# Reading a nanobody interface on Immunity protein 53

The starting design was a 125-residue nanobody that sat with all three CDR loops against its target, bacterial Immunity protein 53.

Target sequence: MSLIKKIQNWYVNQCDGGWEHEFGITIESLDNPGWKVVIPLERTSCEKKEFNIVDIERSENDWIRCEVRDLKFYGYGGSENLEEIMSIFINYAYIE

Starting nanobody: QVQLVESGGGLVQAGGSLRLSCAASGSSYIASAMGWYRQAPGKQRELVAAISLQEYTKYADSVKGRFTISRGNAKNTVYLQMNSLSVEDTAVYYCAAAGIAGVFDLADESNYDYWGQGTQVTVSS

A model of the two together, with the target as the first chain:
């Protein structure tokens, strides 16, 4: 199954009539250039899951930094790294 | 496009140790999971150990406490330290890596998109 479908399914599973009105997932471009992804974890299946920081630098435009803090997933990367950020999240969210 | 290259196999006496290594090349993405499977003659291929980016691990019951999986996240490498080897550990060992779409069950063989050619491990009594 595609990564986009897995992200959609995770989102749907968190929706309970309140969560989706209170919190939002954001994906935005950065001018350096790059990507920033923020996914709220409060009152989700991930609320108590620990996350090991991912910090990978391959080149100036090919890098990834992901962390969890303040009950949010923060994913940052270079211009070509959006899919990898989302893959890191989905792996974290669904693996035991 | 992605190639997995195993190394470290060979012949070893029972009670001995081996360390397998596997490196992925030909891709700029990071594998969501990597692992080792093995196949003895006349048997089905089975999971030995797998590890995720978050370092969650899964081991076959027959190897728990004797084998340790670890990975180098930045380079898509995986290692298998095999201690206290017995004749039952004789098999071809295959490196496997999951694609970009993620892995929900480390033990589900169908989640691994890339496979190495295998390295022989032979344990003599």

Numbering runs sequentially along each chain and follows no antibody scheme. CDR1 lay between the target strand carrying Ile56 and Arg58 and the helix carrying Glu84 and Asn91. CDR2 reached the target's loop residues Phe51, Asn52, Ile95 and Glu96, while CDR3 followed that helix and extended to target Lys6.

Every structure and binding effect described here was predicted by computation, and none was measured. Each variant put one edit into the best design so far, called the template.

## The CDR2 and CDR3 contacts

Glu55Thr changed a CDR2 residue that only grazed target Asn52. The variant was expected to be a weaker binder, and it could not be placed reliably on the target. So faint an original contact does not explain the loss.

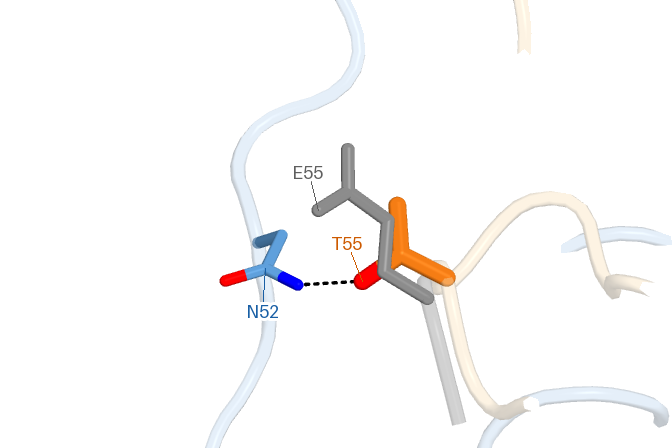
Glu55Thr beside target Asn52, with the old side chain in gray, the new one in orange and the target in blue. In every panel, a dashed line is a polar contact in that particular model; only those that persist from model to model count as bonds in the text.

Gly102Leu added a side chain in CDR3, where the glycine backbone hydrogen-bonded to target Lys6. The result was a predicted loss, with no dependable model of the complex. Leucine may have lacked room, or the loop may have needed a bend that glycine makes easily.

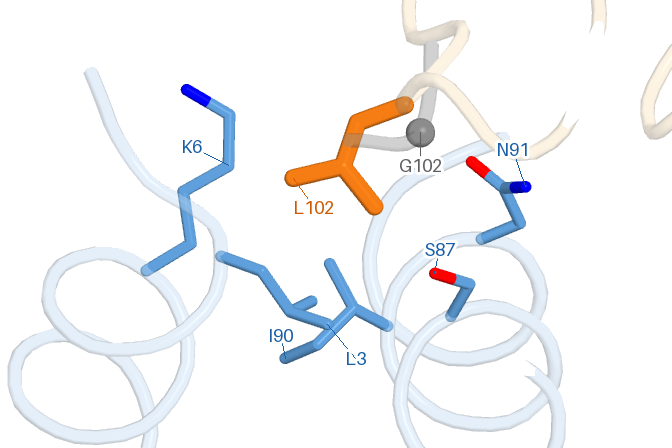
Gly102Leu among target Leu3, Lys6, Ser87, Ile90 and Asn91.

Leu106Tyr enlarged a CDR3 residue that rested against target Ile95. This was also expected to be a weaker binder, so the starting design remained the template. The variant's placement was uncertain, but a rigid ring with a polar tip plausibly fitted the isoleucine less well than leucine did.

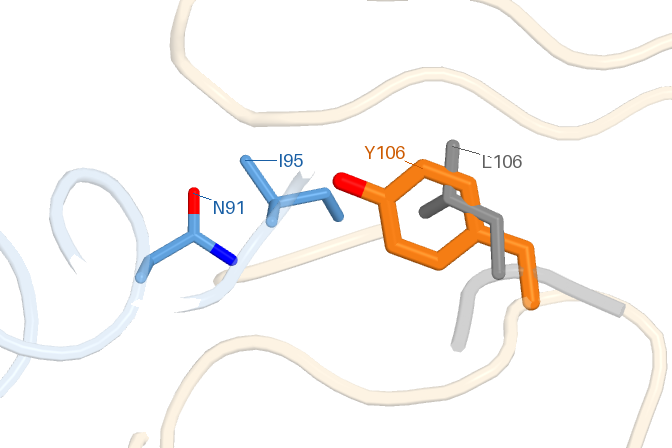
Leu106Tyr, overlaid on the template's pose, near target Asn91 and Ile95.

## The helix face and the target's chain ends

Ser32Gln lengthened a CDR1 residue that met target Asn91 through a backbone hydrogen bond. It brought a large predicted gain and became the template. Glutamine lay across target Ser87, Ile88 and Asn91, probably filling space that serine had left empty. Binder Val103 gained a backbone hydrogen bond to target Asn91, while binder Gln54 lost one to target Asn52.

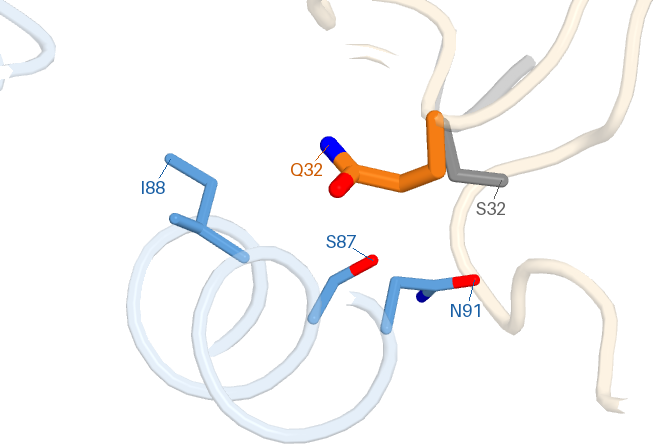
Ser32Gln against target Ser87, Ile88 and Asn91.

Tyr56Pro replaced a CDR2 ring that leaned on target Ile95 and Glu96. A predicted loss followed, although proline touched the same residues. The cause may have lain in the binder's backbone, since proline restricts its angles and removes an amide hydrogen.

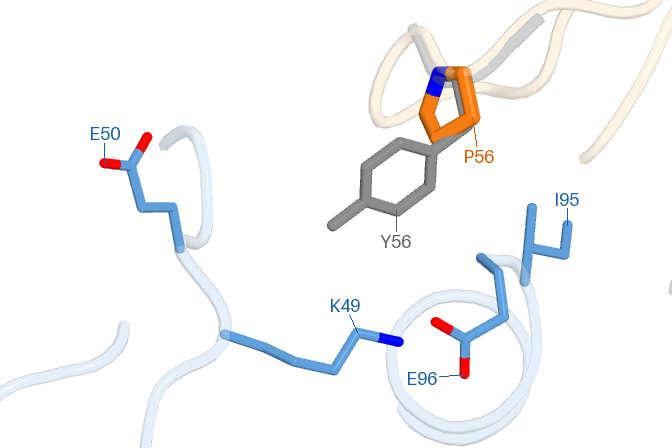
Tyr56Pro with target Lys49, Glu50, Ile95 and Glu96.

Phe104Tyr added a hydroxyl to the CDR3 ring that contacted target Met1, Lys6 and Tyr94. Predicted binding was essentially unchanged, and the edit was not kept. Tyrosine had the same neighbors, suggesting that the ring made the contact and the hydroxyl added little.

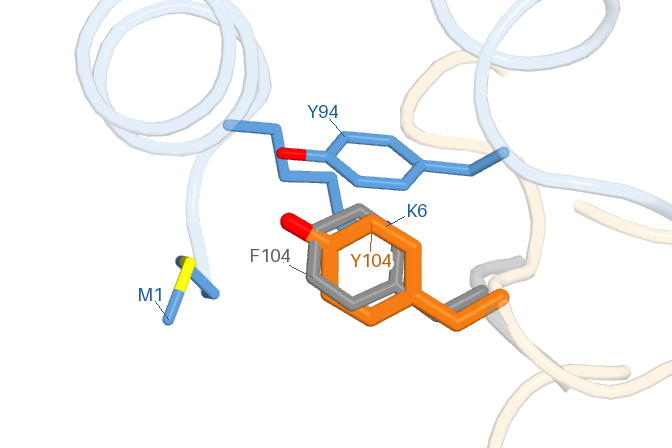
Phe104Tyr beside target Met1, Lys6 and Tyr94.

Tyr56Val put a small, branched side chain in place of the tyrosine lying against target Ile95 and Glu96. This variant was expected to be a stronger binder, and the edit joined Ser32Gln in the template. Valine kept the same partners, as proline had, so contacts alone do not explain the difference. It may have offered a compact nonpolar surface while favoring an extended backbone.

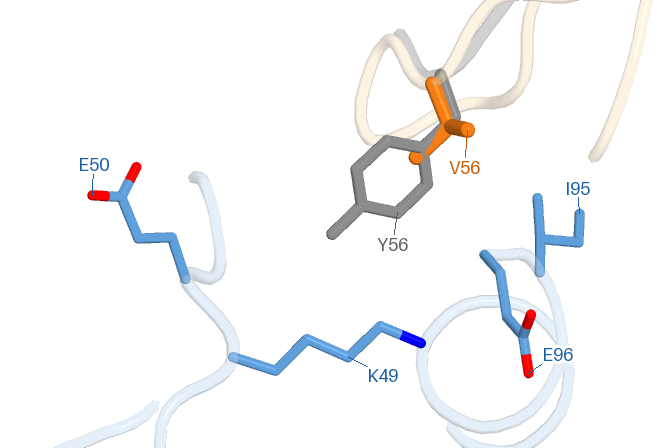
Tyr56Val with target Lys49, Glu50, Ile95 and Glu96.

Ala101Leu enlarged a CDR3 residue whose backbone hydrogen-bonded to target Lys6. There was no clear predicted gain or loss, and alanine stayed. Leucine reached target Leu3, but the backbone bonds from binder positions 101 and 102 to target Lys6 disappeared. The new hydrophobic contact may have roughly paid for them.

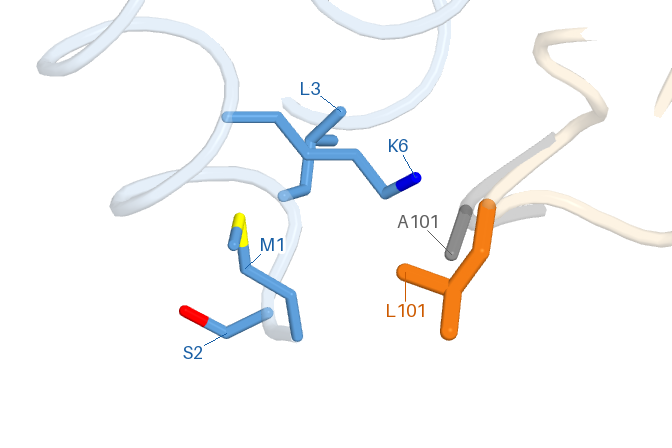
Ala101Leu near target Met1, Ser2, Leu3 and Lys6.

Gln32His placed a ring where glutamine spanned target Ser87, Ile88 and Asn91. The predicted loss was large. Histidine kept those neighbors and even hydrogen-bonded to Asn91, but binder Gly102 lost its bond to target Lys6, and binder Val103 lost contact with target Ile95. The stiffer side chain seems to have been accommodated at CDR3's expense.

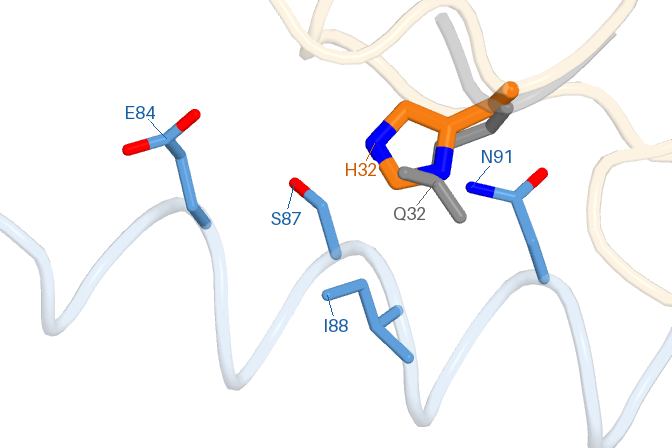
Gln32His against target Glu84, Ser87, Ile88 and Asn91.

Phe104Trp widened the ring that, in this template, touched target Lys6 and Tyr94. The variant was expected to bind about equally well and was not carried forward. Tryptophan kept those contacts and reached target Met1, so the site appeared to accept extra aromatic bulk without rewarding it.

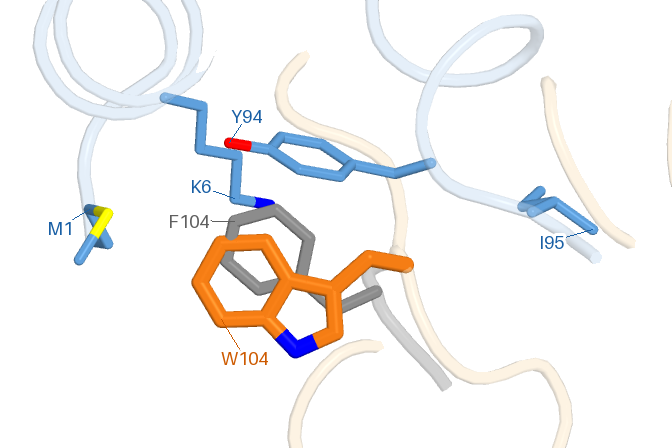
Phe104Trp with target Met1, Lys6, Tyr94 and Ile95.

## Along the strand, helix and neighboring loops

Ile30Tyr altered a CDR1 residue that sat against target Ile56 and made a backbone hydrogen bond to target Glu84. It was expected to give a weaker binder. Those contacts survived, but others shifted. Binder Gln54 left target Tyr92 and regained its backbone bond to target Asn52. Binder Gly102 switched its bond from target Lys6 to Asn91, and binder Val103 lost its own bond to that asparagine. The bulky ring may have nudged the whole nanobody.

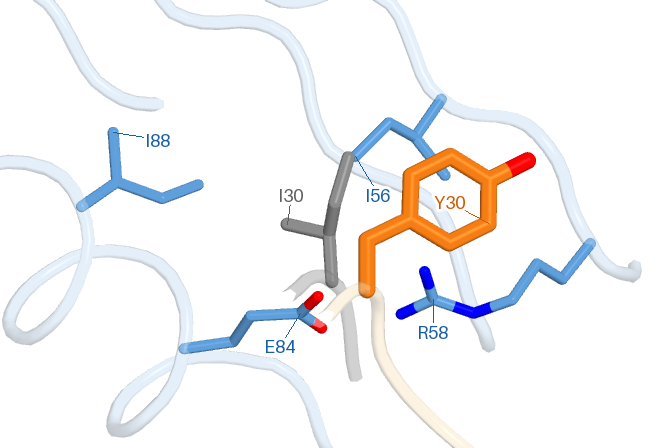
Ile30Tyr among target Ile56, Arg58, Glu84 and Ile88.

Ser52Lys put a long, charged side chain where a small CDR2 serine abutted target Ile95. This produced a large predicted loss and no trustworthy bound arrangement. Lysine probably crowded the site or forced a charge against a nonpolar surface.

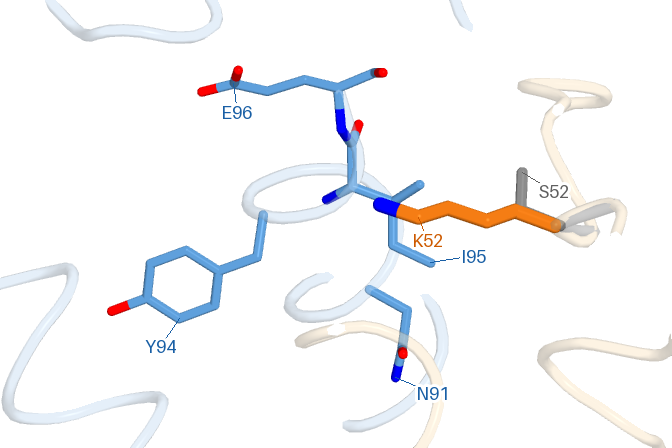
Ser52Lys, overlaid on the template's pose, near target Asn91, Tyr94, Ile95 and Glu96.

Leu53Val shortened a CDR2 residue that only brushed target Val54 and Ile88. The edit gave a predicted gain and entered the template alongside Ser32Gln and Tyr56Val. Valine itself merely skimmed target Val54, and the new contacts appeared in CDR1. Binder Tyr29 hydrogen-bonded to the backbone of target Glu80, binder Ile30 settled against target Glu84, and binder Gln32 traded contact with target Ile88 for a hydrogen bond to Ser87. The smaller residue may have let the neighboring loop seat better.

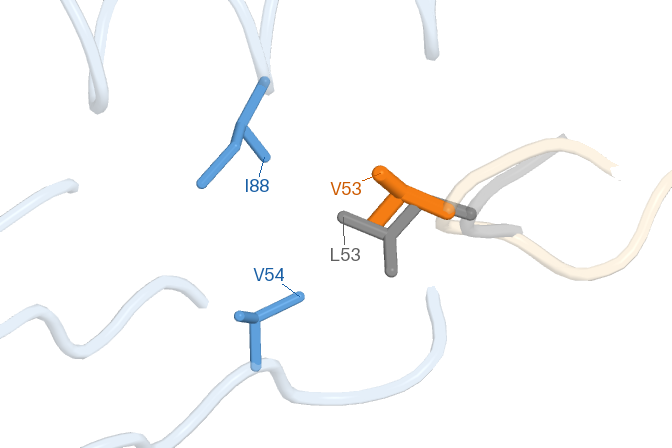
Leu53Val beside target Val54 and Ile88.

Tyr29Leu removed the CDR1 phenol that bonded to the backbone of target Glu80 and lay against target Glu84. The variant was expected to be a much weaker binder. Leucine still touched Glu84 but could not make the hydrogen bond, although binder Gln54 recovered its backbone bond to target Asn52. A wholly nonpolar side chain may have been a poor match for this polar patch.

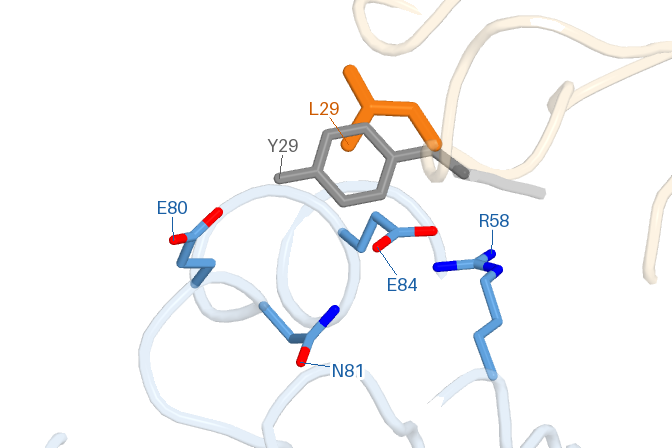
Tyr29Leu with target Arg58, Glu80, Asn81 and Glu84.

Leu106Glu introduced an acid where the CDR3 leucine covered target Ile95. A large predicted loss resulted, and the binding orientation was left unresolved. Together with the tyrosine variant, this suggested a preference for an aliphatic partner, with charge especially costly because it must shed water to approach isoleucine.

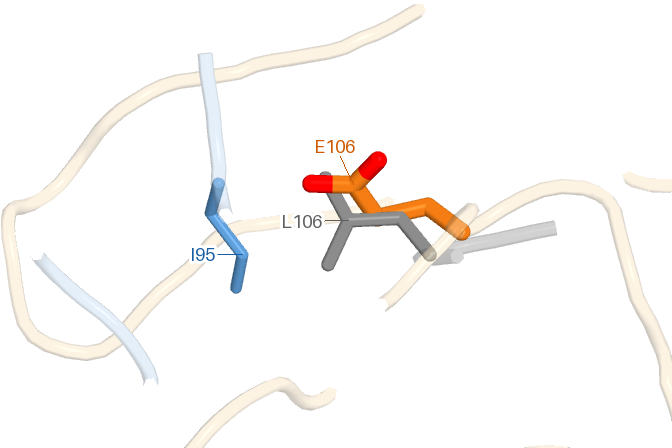
Leu106Glu next to target Ile95.

Gln54Ile replaced a CDR2 glutamine that nestled among target Phe51, Asn52 and Tyr92 and hydrogen-bonded to the Asn52 backbone. The prediction was a much weaker binder. Isoleucine kept the aromatic contacts and bonded to Asn52 through its own backbone, but the side-chain bond was gone. Binder Tyr29 and Gly102 also lost their bonds to target Glu80 and Lys6, respectively, and binder Ser52 left target Ile95. Glutamine's reach and amide probably helped position the wider interface.

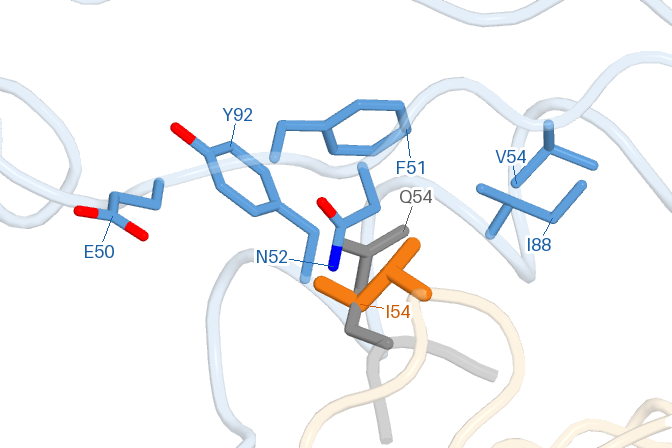
Gln54Ile among target Phe51, Asn52, Val54 and Tyr92.

## CDR1 beside target Arg58 and Glu84

Ile30Gln put a polar side chain where isoleucine now touched target Ile56, Glu84 and Ile88. The predicted loss was large, and only the residue's backbone bond to Glu84 remained. Binder Gln32 regained contact with target Ile88 but lost hydrogen bonds to Ser87 and Asn91, and binder Tyr29 lost its bond to target Glu80. A compact hydrophobic residue between the target's isoleucines apparently steadied CDR1.

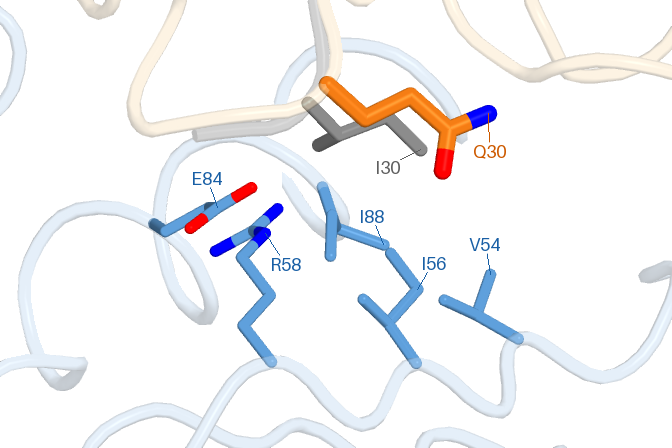
Ile30Gln among target Val54, Ile56, Glu84 and Ile88.

Tyr29Glu swapped in an acid for the ring that rested on target Glu84 and bonded to the Glu80 backbone. Predicted binding stayed about level, and the template kept tyrosine. Glutamate made only glancing contact with target Arg58 and Glu84, so the missing hydrogen bond cannot by itself explain the leucine result. Polarity, perhaps helped by the nearby arginine's charge, may have mattered more.

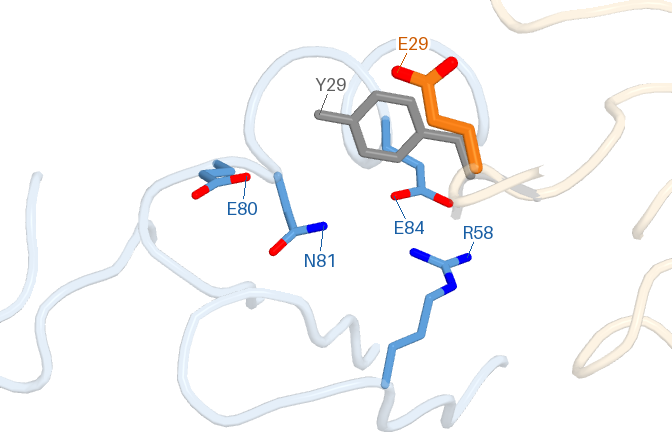
Tyr29Glu with target Arg58, Glu80, Asn81 and Glu84.

Ser28Thr added a methyl group to a CDR1 residue in marginal contact with target Arg58. The variant was expected to be neither a stronger nor a weaker binder, and serine stayed. Threonine made a backbone hydrogen bond to Arg58, which may have been worth little in competition with water.

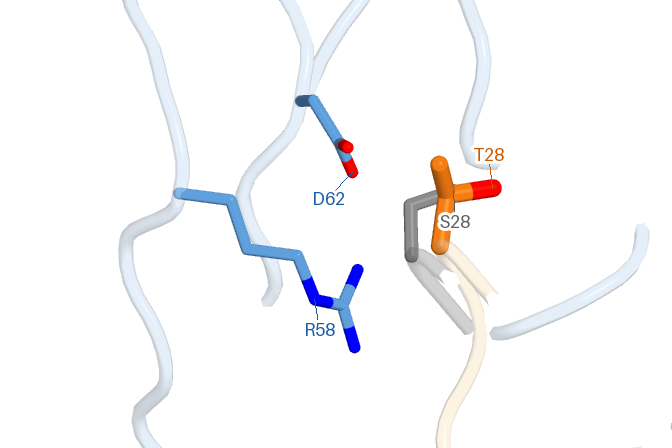
Ser28Thr near target Arg58 and Asp62.

## The interface as a whole

The best design carried Ser32Gln/Leu53Val/Tyr56Val. It was expected to be a much stronger binder than the starting nanobody, and its interface was modelled with confidence.

Final nanobody: QVQLVESGGGLVQAGGSLRLSCAASGSSYIAQAMGWYRQAPGKQRELVAAISVQEVTKYADSVKGRFTISRGNAKNTVYLQMNSLSVEDTAVYYCAAAGIAGVFDLADESNYDYWGQGTQVTVSS

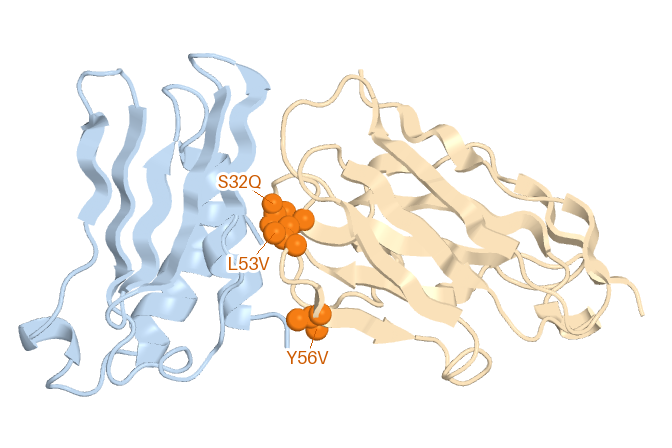
The final complex, with the target in pale blue, the binder in pale orange and the Ser32Gln/Leu53Val/Tyr56Val side chains as orange spheres.

In CDR1, the predictions favored a flexible amide at position 32, bonding to target Ser87 and Asn91, and a branched hydrophobic residue at 30, between target Ile56 and Ile88. In CDR2, they favored glutamine at 54, against target Phe51, Asn52 and Tyr92, with compact valines at binder positions 53 and 56. Target Ile95 was best met by a small residue at binder position 52 and leucine at 106. Binder Gly102 and Glu55 were also worth keeping, though each was compared with only one alternative.

The binder had more latitude at positions 28 and 101, and at 104 among aromatics, while 29 accepted tyrosine or glutamate. The predictions argued against charge at 52 or 106, purely nonpolar replacements at 29 or 54, glutamine at 30, proline at 56, and rings at 30, 32 or 106.